# A Helical Minibinder on a PIN-Family Toxin Component

The most distinctive residue of this site is an arginine. It sits in a target loop with a phenylalanine and a proline just before it and a lysine two places after, so a binder here meets strong positive charge right beside greasy surface. The target is a putative bacterial toxin component of the PIN family, from a toxin-antitoxin system; the binder is a 69-residue minibinder.

Target sequence: MKVIIDTNVLLSAAWKDKTPEEVVLWILSQDDWEWVVSEDILTEYREVIHREKFGLDSEILDRWETIIRELTTLIDINIDIEFPRDKRDAKFLACALISQADYFITGDKDFSEAKKIINTTVISVSAFKNLVIQK

Starting design: GEEEFVELFNEDVDFFMARSAGYTEEQALLAMAVYQYEMIEFEYEFGDPEAYARMEARYDEFEALVASQ

A model of the two together, with the target as the first chain:
Amino acid sequence: MKVIIDTNVLLSAAWKDKTPEEVVLWILSQDDWEWVVSEDILTEYREVIHREKFGLDSEILDRWETIIRELTTLIDINIDIEFPRDKRDAKFLACALISQADYFITGDKDFSEAKKIINTTVISVSAFKNLVIQK
Amino acid sequence: GEEEFVELFNEDVDFFMARSAGYTEEQALLAMAVYQYEMIEFEYEFGDPEAYARMEARYDEFEALVASQ
């Protein structure tokens, strides 16, 4: 199973919010699950978790830096489209498309059920816990 | 899903349009995925004419993107 994790879910996990942290750590504990990333996704992860306004403790930052460096699978993305507006989520959808990711876990959409986009199931953190982890 | 929402995005037609404009298969799929993802939030605003206008504007943007290739 391959999963893409939205930056806001990572940030919430780093803040030790219960459900986001539980979901990300569960994925890391599973031998048959891969947390997939691209260079653009890793760049965004590092930029966001180090923002001063979030005030993350240096020990927490060091831990998550190690996790995203060593426990993720890096996918090479070479699709190039010039969108007329900034499409912040395009990097996640490109990674999902090329890696054939099974899930894209997001905190931006509060759905009672998952939505399929092409071959990837877009799912909230809470729905992933309830439908995939706890089934 | 509202019927007008479904009519604005027809996956086979939109894919064919992008491929005909010269996008690769992967480019066409990414463009469709990006605009479908942006439309998800509007599915839960049923009955709001402002939501319909935003959905229509997003589809017009997709068509303009395809036309500019």
């Amino acid at each position: 199973m391959k999963v893409i994790i939205d930056t806001n879910v990572l940030l919430s996990a780093a803040w030790k919010d219960k459900t986001p942290e539980e979901v990300v750590l569960w994925i890391l504990s599973q031998d048959d699950w891969e947390w997939v990333v691209s260079e653009d996704i890793l760049t965004e992860y590092r930029e966001v978790i180090h923002r001063e306004k979030f005030g993350l403790d240096s020990e927490i930052l060091d831990r998550w830096e190690t996790i995203i460096r060593e426990l993720t699978t890096l996918i090479d993305i070479n699709i190039d489209i010039e969108f007329p507006r900034d499409k912040r989520d395009a990097k996640f959808l490109a990674c999902a498309l090329i890696s054939q990711a099974d899930y894209f876990i997001t905190g931006d959409k509060d759905f009672s059920e998952a939505k399929k986009i092409i071959n990837t199931t877009v799912i909230s953190v809470s729905a992933f816990k309830n439908l995939v982890i706890q089934k | 899903g509202e019927e007008e929402f479904v009519e604005l995005f027809n996956e086979d037609v939109d894919f064919f349009m992008a491929r005909s404009a010269g996008y690769t298969e992967e480019q066409a799929l990414l463009a469709m995925a990006v605009y479908q993802y942006e439309m998800i939030e509007f599915e839960y605003e049923f009955g709001d004419p402002e939501a319909y206008a935003r959905m229509e504007a997003r589809y017009d943007e997709f068509e303009a993107l395809v036309a500019s290739q």

That arginine is the target's R85; its neighbors are F83, P84 and K87. Beyond this loop lie a helical patch (A90, L93, A94, L97) and a strand region around I117. The binder's helix 2 covers most of this surface. Its L30 reaches I79, I81, L93 and A94, V34 meets F83 and L93, and Y37 spans D89, L93, F104 and I117. At the charged loop, E38 on helix 2 and E61 on helix 3 form salt bridges with R85 and K87.

Structures and outcomes alike are computed, not measured: each effect comes from comparing how a structure prediction model rates the interfaces. Every round edits the incumbent, the best design so far.

## Round 1: Y44P

Y44 lies near the end of the binder's helix 2. Y44P ranks about level with the incumbent, which stays. The tyrosine only grazes the target's F111, and the proline only grazes D110, while L65 on helix 3 gains contact with P84. Probably little changes because little was at stake: an aromatic ring that makes slight contact can be lost cheaply.

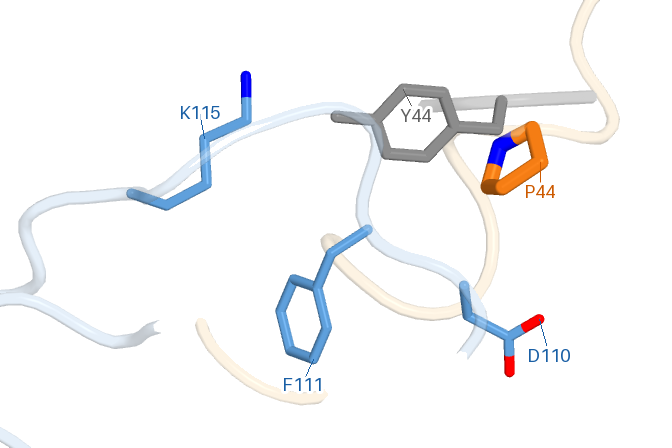
Y44P near the target's D110, F111 and K115, with the old side chain in gray, the new one in orange and the target in blue. Only one of the repeated predictions is pictured each time, with dashes for its possible hydrogen bonds; a bond that most other predictions lack is treated as absent in the text.

## Round 2: V34D

V34 sits mid-helix, facing the target. V34D ranks far lower than the incumbent, which is kept. The valine lies against F83, K87, A90 and L93, a mostly hydrophobic pocket with one lysine at its rim. With aspartate, the model no longer places the binder with confidence, so no new contacts can be read. The likely reason is that a charged side chain is costly to bury among nonpolar neighbors, even with K87 nearby.

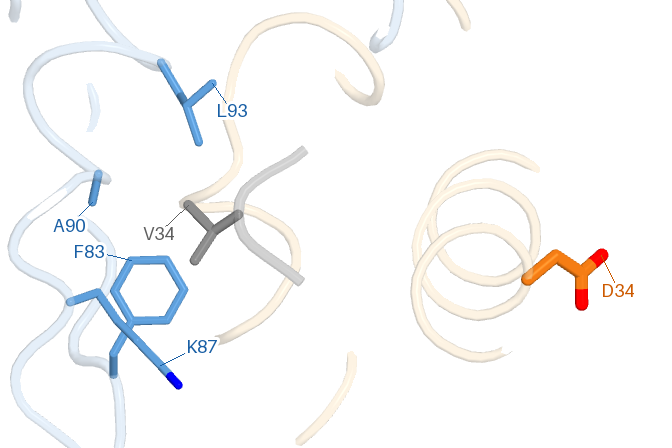
V34D, laid onto the earlier pose, beside the target's F83, K87, A90 and L93.

## Round 3: L30A

One turn earlier on helix 2 is L30, and L30A is strongly disfavored by the calculation. The incumbent remains. The leucine fills a space between I79 and I81 on the target's loop and L93 and A94 on its helix. For alanine the model offers no dependable placement. Alanine is still nonpolar, so the inference here is about size: the small side chain leaves much of that space empty.

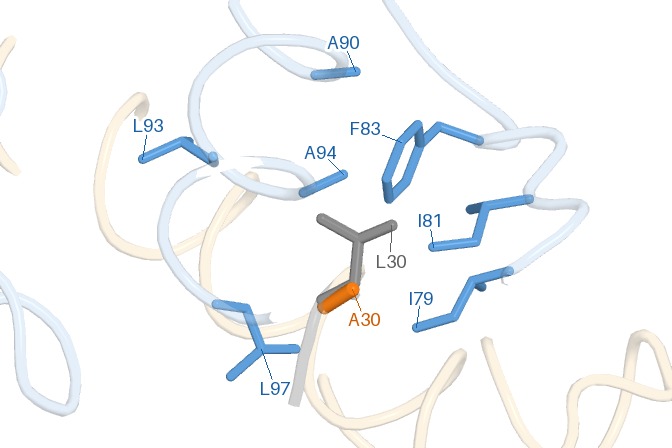
L30A among the target's I79, I81, L93, A94 and L97.

## Round 4: E38D and L65P

This round joins an edit on helix 2, E38D, to one on helix 3, L65P. The pair ranks far worse than the incumbent, which holds its place. E38 forms salt bridges with R85 and K87, and L65 rests on F83. Neither replacement has a trustworthy pose. Aspartate keeps the charge but is shorter, and proline tends to disrupt a helix; either could matter, and the round cannot separate them.

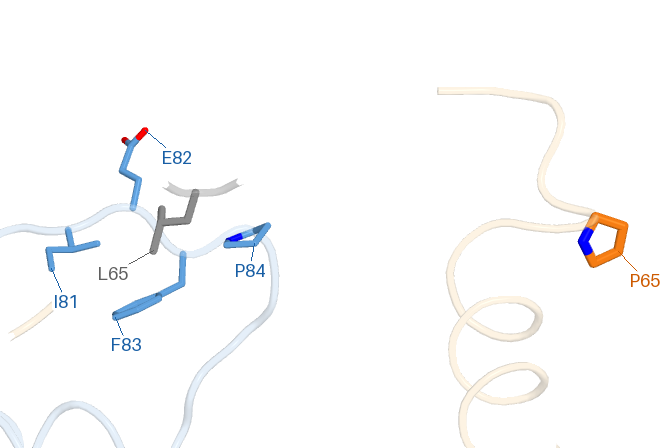
L65P, laid onto the earlier pose, near the target's I81, E82, F83 and P84.

## Round 5: Y37R and Y44W

Both edits replace tyrosines on helix 2: Y37R in the middle, Y44W near the end. Together they are predicted to weaken binding greatly, and the incumbent stays. Y37 has broad contact with D89, L93, F104, K109, I117 and V122, whereas Y44 only brushes F111. The model loses confidence in the pose. Arginine would bring positive charge close to K109 and give up the aromatic ring, a plausible cause, though Y44W is not ruled out.

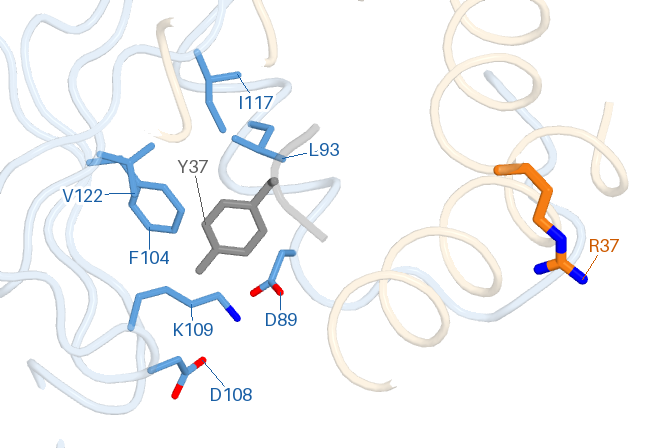
Y37R, laid onto the earlier pose, facing the target's D89, L93, F104, K109, I117 and V122.

## Round 6: Y37T

Y37 now changes alone, to threonine. Y37T ranks far below the incumbent, which is retained. The tyrosine's wide contact, from D89 across L93 and F104 to I117 and V122, has no readable replacement, since the prediction does not settle on a pose. Threonine is much smaller and has no ring, so it probably cannot span the same surface. With no second edit present, the large drop belongs to this position.

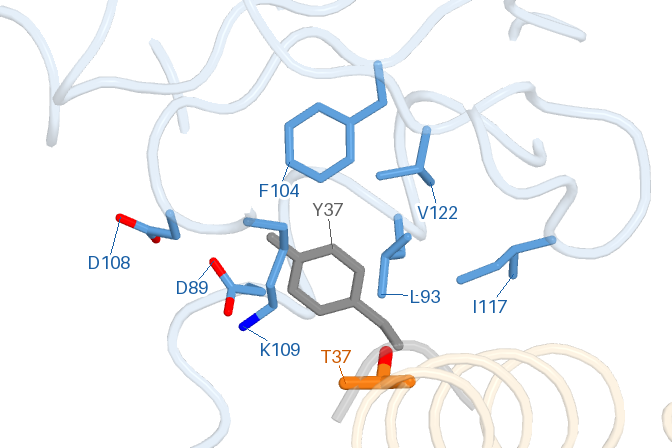
Y37T, laid onto the earlier pose, with the target's D89, L93, F104, I117 and V122.

## Round 7: L30Q

L30 returns, this time as glutamine. The calculation again comes down heavily against the edit, and L30Q does not replace the incumbent. Glutamine is much closer to leucine in size than alanine is, but it is polar, and the surroundings of I79, I81, L93 and A94 are not. No confident placement emerges. The inference is that bulk alone does not satisfy this pocket; the side chain should be nonpolar as well.

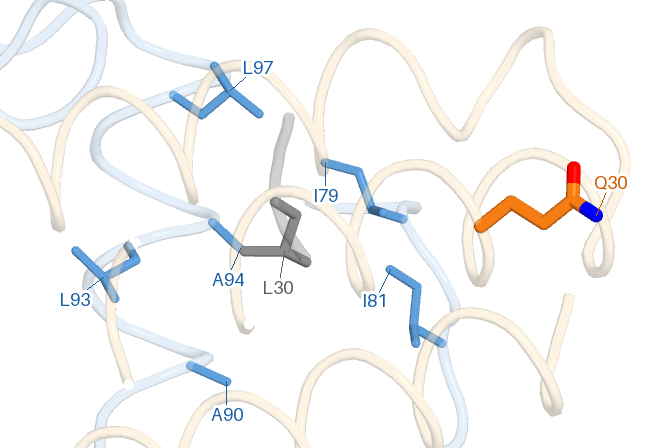
L30Q, laid onto the earlier pose, among the target's I79, I81, L93, A94 and L97.

## Round 8: Q36L

Q36, next to Y37 on helix 2, becomes leucine. Q36L ranks far worse, leaving the incumbent in place. The glutamine makes only slight contact with I117 and I118, and a leucine beside two isoleucines looks reasonable on paper. Yet the model gives no reliable pose. The listed contacts do not explain so large a loss.

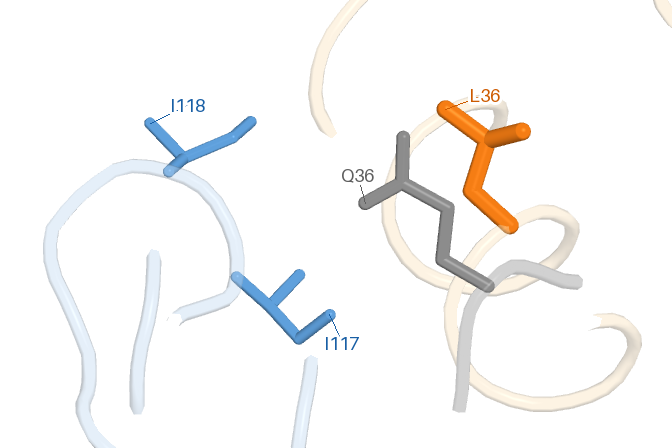
Q36L beside the target's I117 and I118.

## Round 9: Q27E

Q27 lies near the start of helix 2. Q27E ranks far better and becomes the new incumbent. The glutamine's side chain hydrogen-bonds to the backbone of D80 and touches I81; the glutamate keeps only the I81 contact. Local contacts therefore do not account for the gain. The whole pose shifts, however: on helix 1, D12 now forms salt bridges with R85 and K87, and L8 meets R85, while V34 loses K87 and L93 and L29 loses I118. The rearrangement may matter more than the edited residue's own contacts.

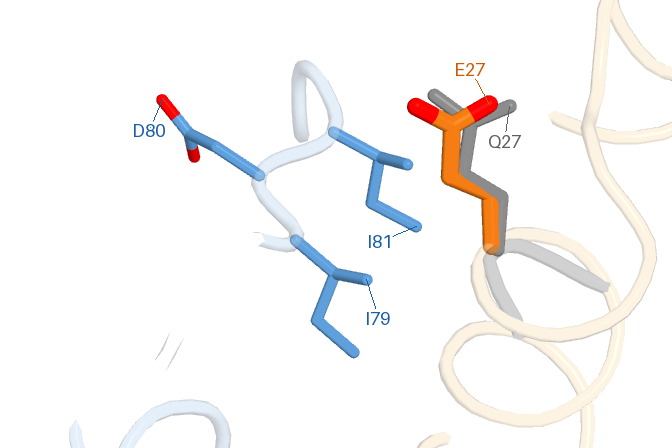
Q27E beside the target's I79, D80 and I81.

## Round 10: L29D

Working from the Q27E design, this edit turns L29 on helix 2 into aspartate. L29D is predicted to weaken binding severely, so the incumbent is unchanged. The leucine sits against L97 on the target's helix. Once it is aspartate, the model has no pose it trusts. A negative charge facing a leucine gains nothing there and must give up water, which probably explains the penalty.

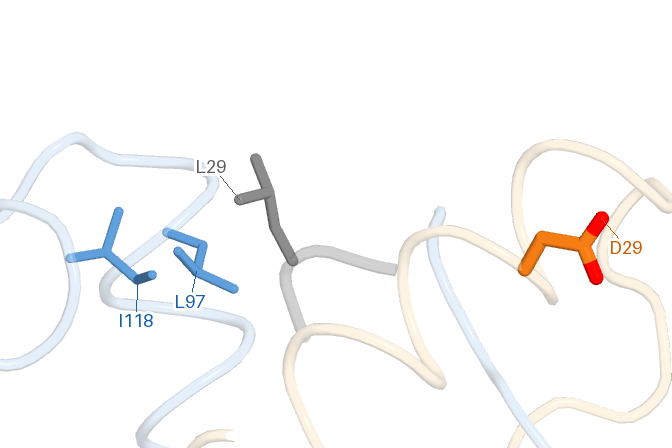
L29D, laid onto the earlier pose, near the target's L97 and I118.

## Round 11: D12Q

D12, on helix 1, is one of the acids facing the charged loop. D12Q ranks about the same as the incumbent, which stays. The aspartate touches P84 and forms salt bridges with R85 and K87; the neutral glutamine keeps only P84. Elsewhere, E41 loses its salt bridge with K109. The contacts do not show why these losses cost so little, but they suggest that no single one of these surface charge pairs is decisive.

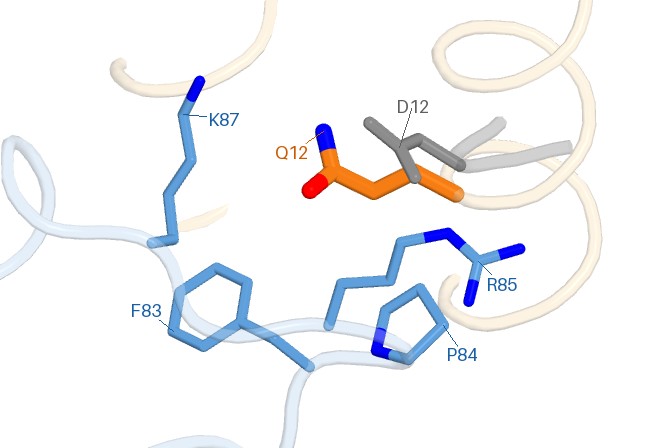
D12Q beside the target's F83, P84, R85 and K87.

## Round 12: E27I and Y37R

Two helix 2 edits arrive together: E27I near the start and Y37R in the middle. The pair ranks far lower, and the incumbent keeps its position. E27 touches I81, and Y37 holds D89, L93, F104 and I117. No confident arrangement replaces them. Losing the aromatic ring at 37 is a likely contributor, in keeping with Y37T, but the effect of E27I remains unknown.

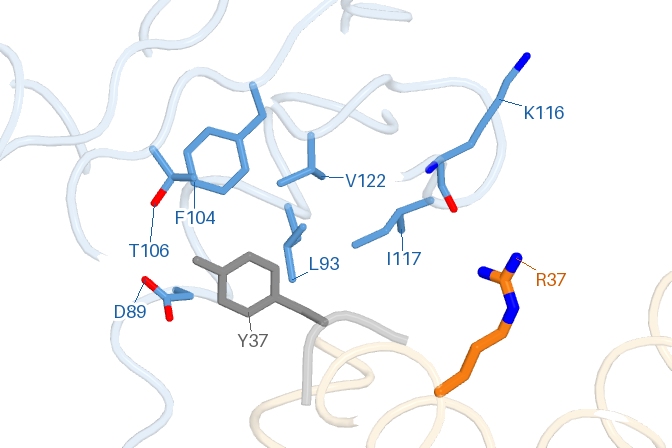
Y37R, laid onto the earlier pose, facing the target's D89, L93, F104, I117 and V122.

## Round 13: F15R and Y37N

F15R changes helix 1, and Y37N changes helix 2. This double edit ranks worse, a clear loss though not a drastic one, and the incumbent stays. F15 covers E82, F83 and P84, but R15 keeps only P84. N37 gains a hydrogen bond to D89 and still reaches L93 and I117, but loses F104. Less nonpolar contact is the probable theme, with the blame unassigned between the two edits.

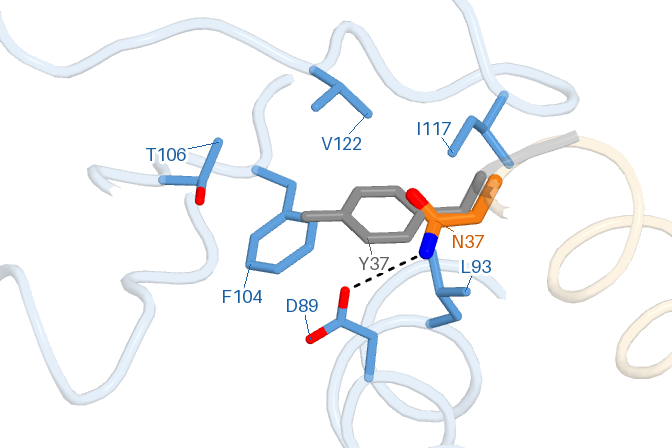
Y37N with the target's D89, L93, F104, I117 and V122.

## Round 14: R19M and V34A

R19M on helix 1 is paired with V34A on helix 2. Together they are strongly disfavored by the calculation, and the incumbent is kept. R19 has a salt bridge with the target's E82, while M19 finds no lasting partner. A34 still touches F83, as V34 does, but F15 loses F83 and Y23 loses I81. A lost charge pair and a smaller side chain could both contribute; the round does not divide the cost.

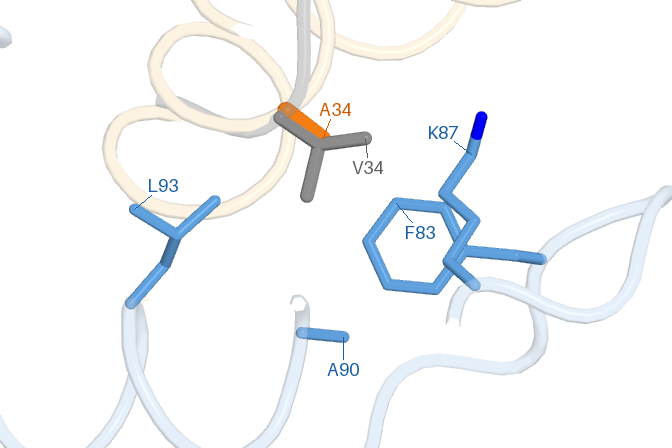
V34A beside the target's F83, K87, A90 and L93.

## Round 15: L30D

The third replacement at L30 is aspartate. L30D ranks far worse than the incumbent, which remains. The leucine now reaches L97 as well as I79, I81, L93 and A94, so its surroundings are entirely nonpolar. The variant has no dependable pose. Aspartate is both smaller and charged, and burying that charge here is likely to be expensive.

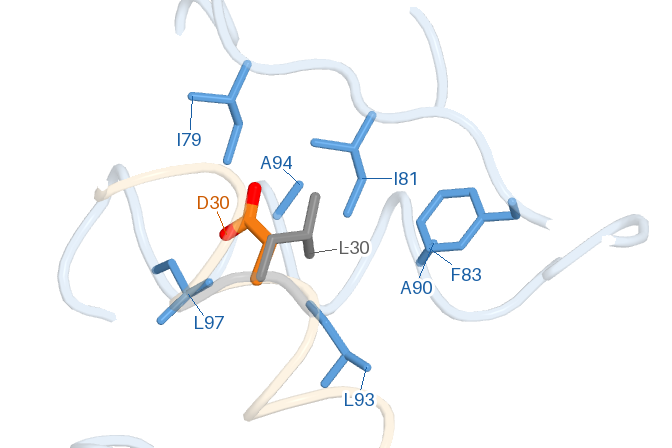
L30D, laid onto the earlier pose, among the target's I79, I81, L93, A94 and L97.

## Round 16: V34P

V34 becomes proline, which is nonpolar but rigid. V34P ranks far below the incumbent, and nothing is carried forward. In the incumbent's pose, V34 touches F83; with proline, the model no longer commits to a pose. Since proline fits poorly in the middle of a helix, the damage probably reaches beyond this one contact to the helix that presents L30 and Y37.

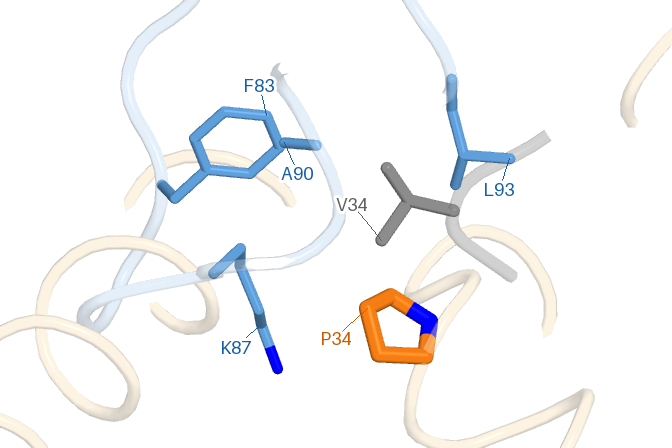
V34P, laid onto the earlier pose, near the target's F83, K87, A90 and L93.

## Round 17: L8E and M32L

L8E is on helix 1 and M32L on helix 2. The pair ranks higher, a plain gain, and becomes the incumbent. L8 rests against R85; E8 does too, and adds a salt bridge. Residue 32 has no lasting target contact before or after. V34 regains K87 and L93, while F15 loses E82 and F83 and R19 loses its salt bridge with E82. Opposite charge at R85 is a plausible source of the gain, but M32L was not tested apart.

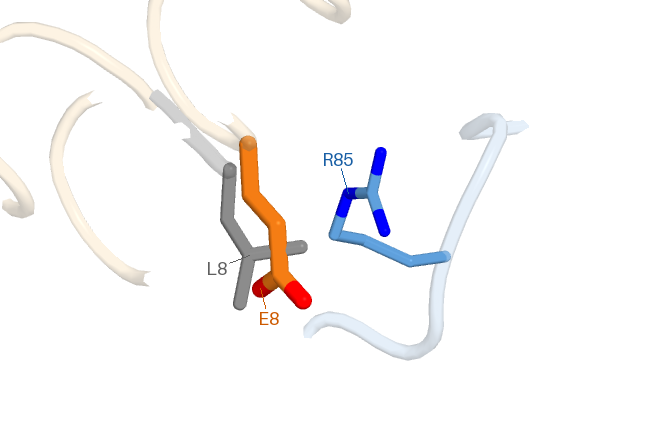
L8E beside the target's R85.

## Round 18: E27P

From that new incumbent, E27 near the start of helix 2 becomes proline. E27P ranks about the same, so the incumbent stays. The glutamate touches I81; the proline touches I79, D80 and I81, while Y23 and L30 lose their contact with I81. Proline is often tolerated in a helix's first turn, which may be why this edit does so little harm.

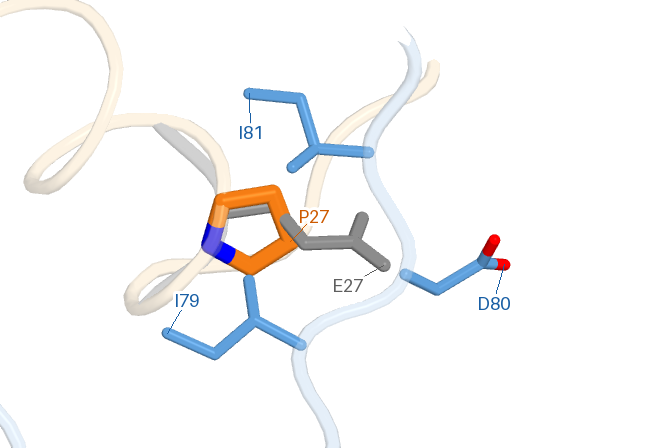
E27P beside the target's I79, D80 and I81.

## The Best Design

The best design carries L8E, Q27E and M32L, and is predicted to bind far more strongly than the start.

Final design: GEEEFVEEFNEDVDFFMARSAGYTEEEALLALAVYQYEMIEFEYEFGDPEAYARMEARYDEFEALVASQ

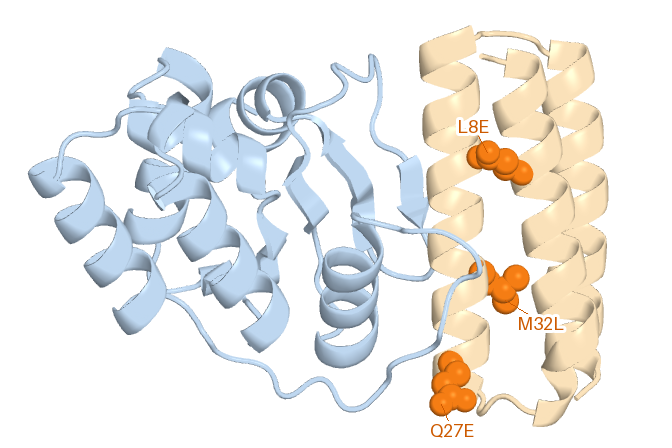
The whole final complex, with the target in pale blue, the binder in pale orange and the L8E, Q27E and M32L side chains as orange spheres.

## What This Target Wants from a Binder

The predictions favor a helix whose nonpolar face covers L93, L97 and the I79–I81 loop. Position 30 is the clearest case: alanine, glutamine and aspartate all rank far lower, so it calls for a side chain both large and nonpolar. Position 29 also favors leucine over aspartate against L97. Position 34 suits valine, since aspartate and proline each cost heavily; alanine was tried only alongside R19M, so its own effect is uncertain.

Position 37 favors tyrosine, which spans D89, L93, F104 and I117. Threonine alone ranks far lower, while arginine and asparagine lose rank only in company with other edits. Position 36 favors glutamine over leucine. In the final model its side chain hydrogen-bonds to the backbone of K116, a contact worth keeping.

Around R85 and K87, acids suit the target's positive charge. The final model places E8, E11 and D12 there from helix 1, with E38 reaching K87 from helix 2. Yet D12Q changes little, so a network of acids seems a safer aim than reliance on one. Position 27 is subtler: glutamate ranks far above glutamine, but proline then matches glutamate, so negative charge there is not a firm requirement.

What the predictions warn against is polar or charged side chains in the nonpolar center, undersized ones at position 30, and proline in the middle of helix 2. Positions touching the target only lightly are not automatically free to change: Y44P is tolerated, Q36L is not.